User: The target is coenzyme PQQ synthesis protein D from Hydrogenobacter thermophilus, and the binder is a nanobody. Each chain is numbered sequentially as shown.
Target sequence: MIEYEKIPILKKGVVLRETANRKLLLIPEGYIELDDVSWDILRRCDGTKKLGEIIEELKSVYTGDPKIIEEDTLQLLMELKKECLLDFFSS
Starting binder sequence: EVQLVESGGGLVQPGGSLRLSCAASGGNSNLPRVGWFRQAPGKEREFVAAIDLFADSTAYADSVKGRFTISADNSKNTAYLQMNSLKPEDTAVYYCAKEGVFGQYDWGQGTLVTVSS

Folding the sequences together gives this model.
């Protein structure tokens, strides 16, 4: 279970990069091209914000259904955690 | 693993309308971002329309703007493509697609749309 009080952060060696109008997640094995929404979510995972704060920020920026915003954010972060690209920490 | 199944294709006269459906099941069947593509015989698959429920936005190929409307009902795990004012050049196999986080597309098997007199 993901707790909204935990702080998501990209793991060592996982870096966001924007070049030539492409948004990339650089990983040890290569890279993953991100859409604008995924890039915006991950740039907030810098170790300074609780998951709940990140979700509230996204709800304030995007006009989609708040439940979809929350569910899609959680899905992205859970998939990255499953691939050992992101972790959650207690403050 | 998610499965996508298109339906609603068929034969229609020029000027007619069809509504395509894309039902997602299995795996992660949420459809926050889904697209429609089409492939005419002997041609490359081309983009038709996309919807992003996170950003509350849609995009359309120029050739279908004003005639086609994409929508989705995430509570039913289903996306739709309403096609109006159909032309013979719209004849193609239509595919829905869901893009995964790691660049993997999940594709349906396609539904044939034929626009002919």
């Amino acid at each position: 279970m993901i707790e909204y009080e935990k702080i998501p952060i990209l793991k060592k060696g996982v870096v966001l990069r924007e070049t030539a109008n492409r948004k990339l997640l650089l990983i040890p094995e290569g890279y993953i091209e991100l859409d604008d929404v995924s890039w915006d979510i991950l740039r907030r995972c810098d170790g300074t914000k609780k998951l709940g704060e990140i979700i509230e920020e996204l709800k304030s920026v995007y006009t989609g259904d708040p439940k979809i915003i929350e569910e899609d954010t959680l899905q992205l972060l859970m998939e990255l955690k499953k691939e050992c690209l992101l972790d959650f920490f207690s403050s | 693993e998610v499965q996508l199944v298109e339906s609603g294709g068929g034969l229609v006269q020029p000027g007619g309308s069809l509504r395509l459906s894309c039902a997602a099941s299995g795996g992660n069947s949420n459809l926050p971002r889904v697209g429609w593509f089409r492939q005419a015989p002997g041609k490359e698959r081309e983009f038709v329309a996309a919807i992003d429920l996170f950003a509350d936005s849609t995009a359309y190929a120029d050739s279908v703007k004003g005639r086609f409307t994409i929508s989705a009902d995430n509570s039913k795990n289903t996306a739709y493509l309403q096609m109006n004012s159909l032309k013979p050049e719209d004849t193609a196999v239509y595919y829905c697609a869901k893009e995964g986080v790691f660049g993997q597309y999940d594709w349906g098997q396609g539904t044939l749309v034929t626009v002919s007199s």
The structures are computed, and every binding change is a shift in how a structure prediction model rates that variant's interface, not a laboratory measurement. First, does the E99K variant enhance binding of the binder to the target?

Expert: Yes, it is predicted to enhance binding, so E99K joins the baseline. Binder Glu99, in the CDR3 loop, has no steady contact with the target. Lys99 comes lightly against target Asp35. A likely reason is charge: lysine is positive and Asp35 negative, whereas glutamate would be repelled.

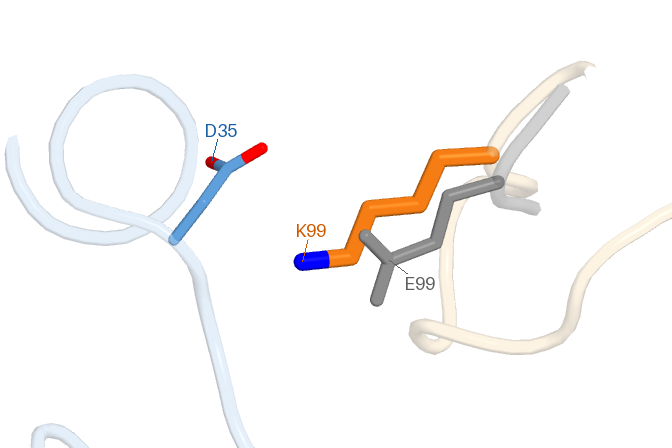
E99K beside target Asp35, with the old side chain in gray, the new one in orange and the target in blue. Each close-up shows one of several predicted models, with close polar atoms joined by dashes; the text follows the consensus of the predictions, so the two can differ.

User: True or false: combining P32Y in CDR1, F54M and D56V in CDR2, and V101A in CDR3 would boost the binder's affinity for the target.

Expert: False; predicted affinity goes down sharply, and the baseline stays put. Before the change, Pro32 rests on target Asp72, Phe54 covers a broad patch including Val37, Ile41, Tyr62 and Ile69, Asp56 touches Thr63, and Val101 sits against Leu76 and Glu79. The model can't place this candidate reliably, so its new contacts can't be read. With four mutations together, none can be singled out.

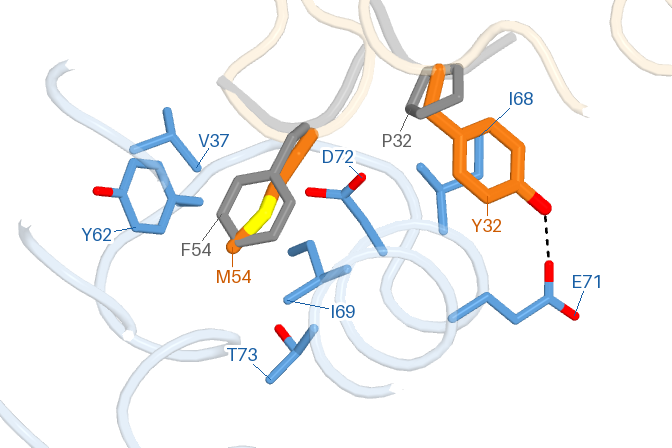
F54M and P32Y, shown with target residues including Val37, Tyr62, Ile69 and Asp72.

User: What is the expected binding outcome of D52I and F54M in CDR2 together with F102L and Q104R in CDR3?

Expert: Probably improved binding, and all four mutations enter the baseline. Asp52 only grazes target Val37, while Ile52 sits against both Val37 and Asp35. Met54 gives up Phe54's contacts with Ile41 and Leu58 but keeps Val37, Tyr62, Ile69, Asp72 and the backbone hydrogen bond with Gly64. Leu102 holds the same neighbors as Phe102: Ile32, Glu79, Leu80 and Glu83. Arg104, like Gln104, has no steady contact. Elsewhere, Lys99 now forms a salt bridge with Asp35. Removing Asp52's negative charge near Asp35 may help, but the gain belongs to the group.

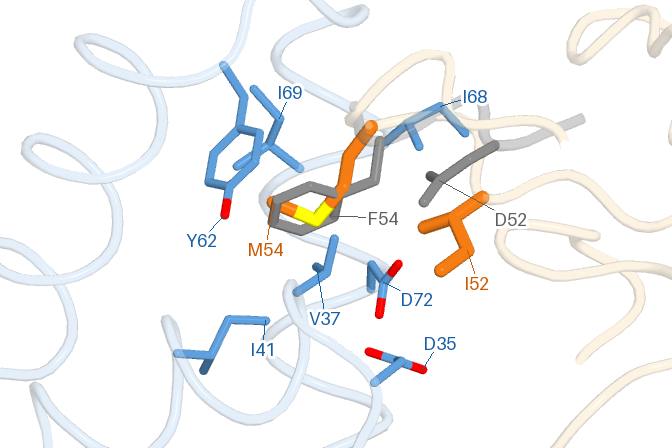
F54M and D52I, shown with target residues including Asp35, Val37, Tyr62 and Asp72.

User: Does the L53M variant, also in CDR2, enhance binding of the binder to the target?

Expert: No, predicted binding is essentially unaltered, and the baseline keeps Leu53. Either side chain rests on target Ile68. Both are nonpolar and similar in size, which probably explains the tie. The model also drops the Met54–Gly64 hydrogen bond and the Lys99–Asp35 salt bridge, yet the overall prediction hardly moves.

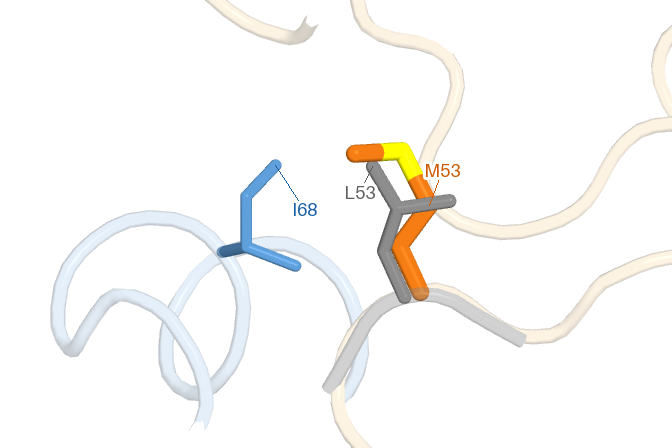
L53M against target Ile68.

User: True or false: I52S in CDR2, with K98R, V101P and L102A in CDR3, would boost the binder's affinity for the target.

Expert: False; predicted affinity falls steeply, so the baseline is unchanged. There, Ile52 touches target Asp35 and Val37, Lys98 brushes Gln75, Val101 meets Leu76 and makes a backbone hydrogen bond to Glu79, and Leu102 lies among Ile32, Glu79, Leu80 and Glu83. The candidate has no dependable placement. Swapping Leu102 for the much smaller alanine may leave that nonpolar area poorly filled, though the other three mutations could be equally responsible.

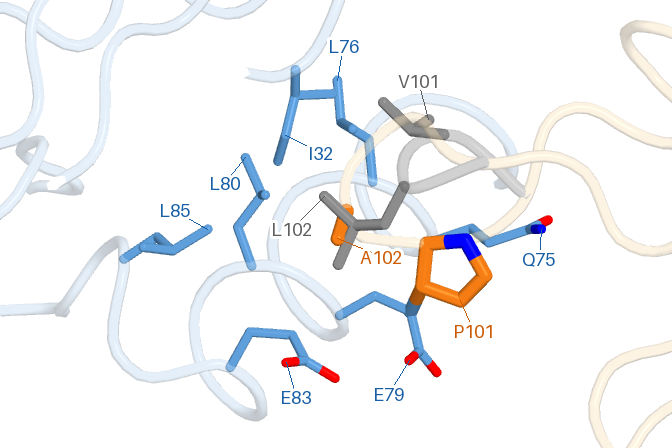
L102A and V101P, shown with target residues including Ile32, Leu76, Glu79 and Leu80.

User: What is the expected binding outcome of M54Y in CDR2 with V101I in CDR3?

Expert: Probably much diminished binding, and the baseline holds. Curiously, the local contacts grow. Tyr54 keeps Met54's neighbors, adds Gly64 and Ile68, and gains a hydrogen bond to target Asp72; Ile101 adds Leu34 and Glu79 to Val101's contact with Leu76. The Lys99–Asp35 salt bridge disappears, as does Leu102's contact with Leu80. The salt bridge also vanished with L53M at no clear cost, so the contacts don't account for so large a drop.

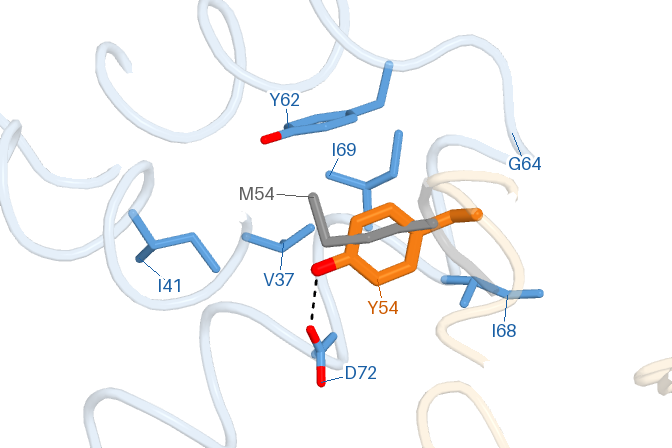
M54Y, shown with target residues including Val37, Tyr62, Gly64 and Asp72.

User: Does the variant with N30D in CDR1 and I52P in CDR2 enhance binding of the binder to the target?

Expert: No, it is predicted to reduce binding greatly, and neither mutation is kept. In the baseline, Asn30 lies against target Glu71, and Ile52 against Asp35 and Val37. The model finds no trustworthy position for the candidate. Asp30 would put a negative charge near negative Glu71, a plausible problem, but I52P may matter as much.

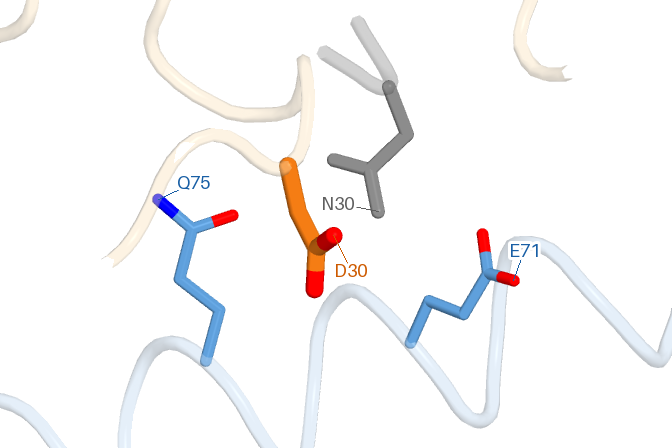
N30D near target Glu71 and Gln75.

User: True or false: G103N, in CDR3, would boost the binder's affinity for the target.

Expert: False; predicted affinity stays about level, and Gly103 remains in the baseline. Neither Gly103 nor Asn103 makes a steady contact with the target here, which fits the flat result.

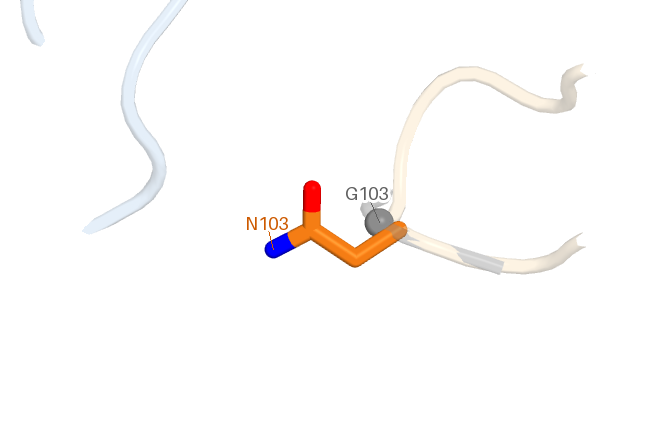
G103N, with no target residue close enough to be drawn.

User: What is the expected binding outcome of N28K in CDR1?

Expert: Probably unchanged binding, so the baseline keeps Asn28. Asn28 only skims target Gln75, and Lys28 has no steady contact at all, so there is little to lose. The Met54–Gly64 hydrogen bond and Lys99–Asp35 salt bridge are again absent from the model, again without a clear penalty.

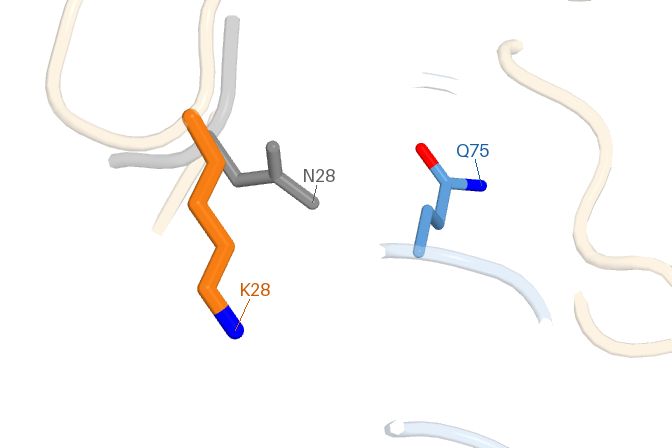
N28K near target Gln75.

User: Does the variant with S29A and P32L in CDR1, plus I52Y and M54F in CDR2, enhance binding of the binder to the target?

Expert: No, it is predicted to weaken binding severely, and the baseline stands. Ser29 has no steady contact to lose, but Pro32 rests on target Asp72, Ile52 on Asp35 and Val37, and Met54 on Val37, Tyr62, Ile69 and Asp72. The candidate's position can't be trusted, so the contacts don't show which mutation does the damage.

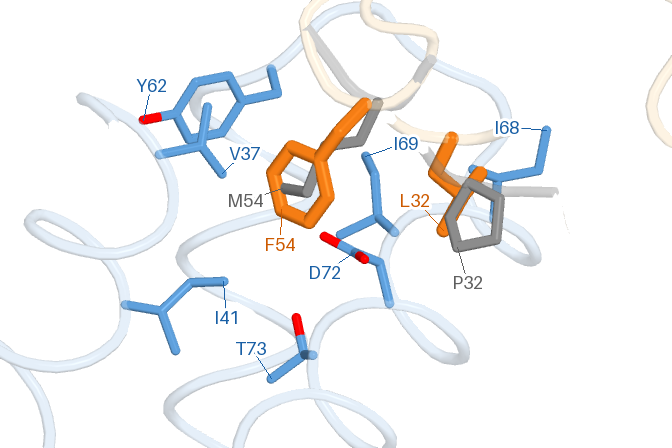
M54F and P32L, shown with target residues including Val37, Tyr62, Ile69 and Asp72.

User: True or false: I52Y in CDR2 with K98N in CDR3 would boost the binder's affinity for the target.

Expert: False; predicted affinity drops heavily, and the baseline is untouched. Ile52's contacts with target Asp35 and Val37 and Lys98's faint one with Gln75 have no reliable counterpart in the candidate. Tyrosine is larger than isoleucine and may not fit there, but K98N is an equally open suspect.

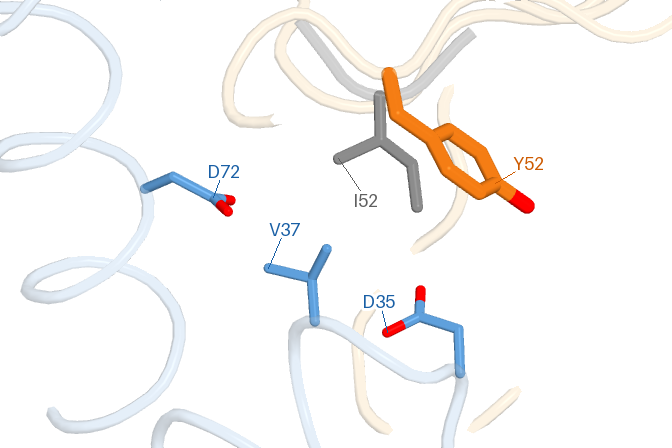
I52Y, shown with target Asp35, Val37 and Asp72.

User: What is the expected binding outcome of V34A in CDR1 with V101A and G103N in CDR3?

Expert: Probably improved binding, and the trio enters the baseline. Position 34 has no steady target contact before or after. Ala101 still meets target Leu76 and Glu79 and keeps the backbone hydrogen bond to Glu79. Asn103 now hydrogen-bonds through its side chain to the backbone of Glu33. That new polar contact may contribute, but G103N alone was neutral on the earlier baseline, so the credit stays shared.

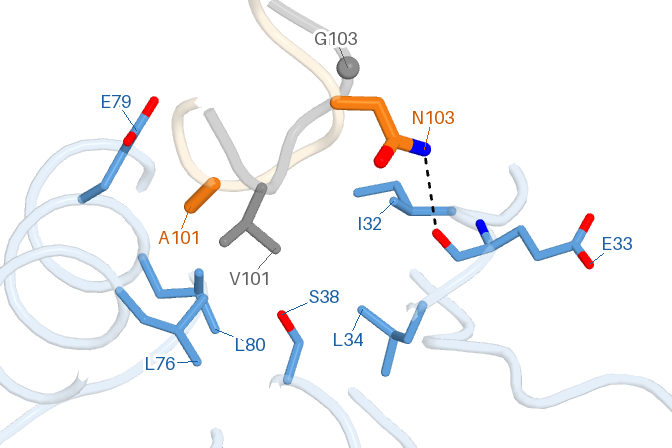
V101A and G103N, shown with target residues including Glu33, Leu76 and Glu79.

User: Does the variant with A55V in CDR2, plus G100N and L102N in CDR3, enhance binding of the binder to the target?

Expert: No, predicted binding is far weaker, and the baseline remains. There, Ala55 touches target Tyr62, Gly100 grazes Gln75 and Glu79, and Leu102 sits among Ile32, Leu80, Glu83 and Leu85. No firm placement emerges for the candidate. Putting polar asparagine among those nonpolar residues is a reasonable suspect, but the three mutations aren't separated.

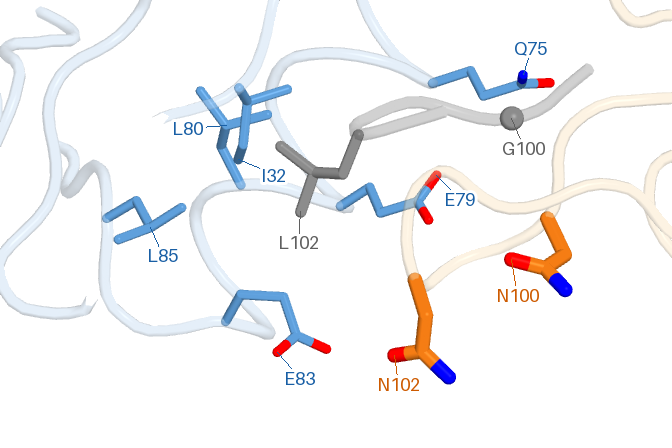
L102N and G100N laid onto the earlier design's pose, shown with target residues including Ile32, Glu79, Leu80 and Leu85.

User: True or false: R33N in CDR1, I52K and M54Q in CDR2, and N103R in CDR3 would boost the binder's affinity for the target.

Expert: False; predicted affinity plunges, and the baseline is kept. Arg33 forms salt bridges with target Asp35 and Asp72 and a hydrogen bond to Ser38; Ile52 and Met54 cover nonpolar surface around Val37; Asn103 bonds to Glu33's backbone. The model loses any clear placement. Asn33 is uncharged and can't replace those salt bridges, a likely handicap, though three other mutations share the blame.

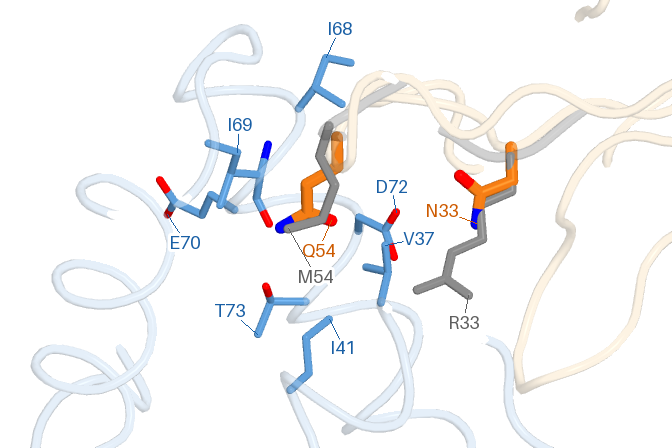
M54Q and R33N laid onto the earlier design's pose, shown with target residues including Val37, Ile69 and Asp72.

User: What is the expected binding outcome of D56L in CDR2?

Expert: Probably unchanged binding, so Asp56 stays in the baseline. Asp56 has no steady contact, whereas Leu56 reaches target Thr63 and Gly64. The added contact evidently isn't enough to shift the prediction.

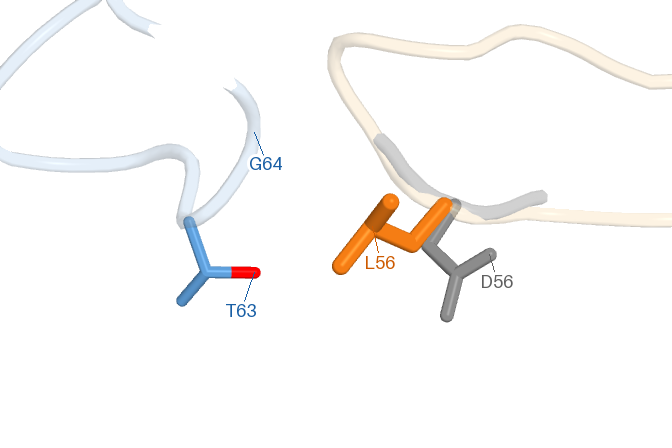
D56L beside target Thr63 and Gly64.

User: Does the variant pairing P32L in CDR1 with D56L in CDR2 enhance binding of the binder to the target?

Expert: Yes, it is predicted to enhance binding, and both mutations join the baseline. Pro32 touches only target Asp72; Leu32 touches Glu71 as well. Leu56 again meets Thr63 and Gly64, while Met54 gains Ile41 and Ile68. Some contacts thin out: Arg33 against Asp72, Ala101 against Leu76 and Leu102 against Leu80. Since D56L alone was neutral, the gain points to P32L or to the two acting together.

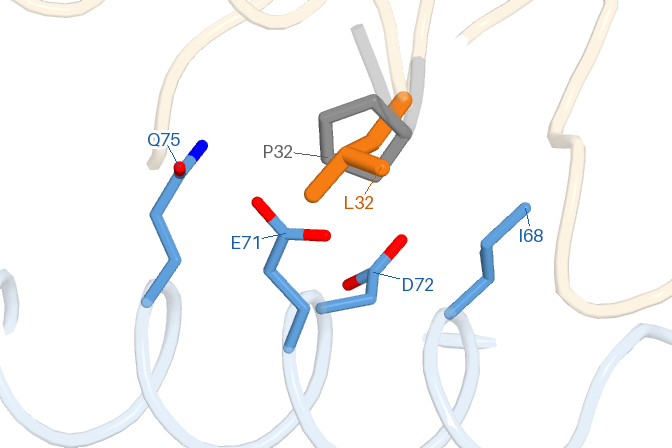
P32L, shown with target Ile68, Glu71, Asp72 and Gln75.

User: Which design is best overall, and what does this target want from a binder?

Expert: This last candidate is the best, with predicted binding far stronger than the starting design's and a confidently modelled interface.
Final binder sequence: EVQLVESGGGLVQPGGSLRLSCAASGGNSNLLRAGWFRQAPGKEREFVAAIILMALSTAYADSVKGRFTISADNSKNTAYLQMNSLKPEDTAVYYCAKKGALNRYDWGQGTLVTVSS

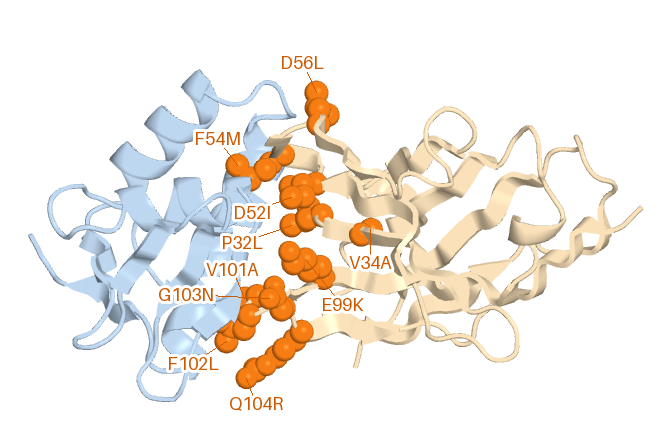
The whole final complex, with the target in pale blue, the binder in pale orange and the side chains that differ from the start as orange spheres.

The predictions favor nonpolar side chains at the center. Met54 spans target Val37, Ile41, Tyr62, Ile68 and Ile69, with Ile52 and Leu53 alongside. Met53 does equally well, but serine, proline, tyrosine and lysine at 52, and tyrosine, glutamine and a return to phenylalanine at 54, appear only in losing combinations. In CDR3, Leu102 suits Ile32 and Leu85; alanine and asparagine there also came in losing groups.

Around that center, the predictions favor positive charge facing the target's acids: Arg33 toward Asp35 and Asp72, Lys99 toward Asp35, and Arg104 toward Glu83. Asn103 adds a hydrogen bond to Glu33's backbone. At the edge, Leu32 and Leu56 work as a pair, though Leu32 also featured in a losing group. Position 28 tolerates change.

The predictions advise against adding negative charge near the target's acids, or putting small or polar side chains at the nonpolar center. Both cautions are tentative, because the failures came from combined mutations. More contacts alone are no guarantee either, as M54Y with V101I shows.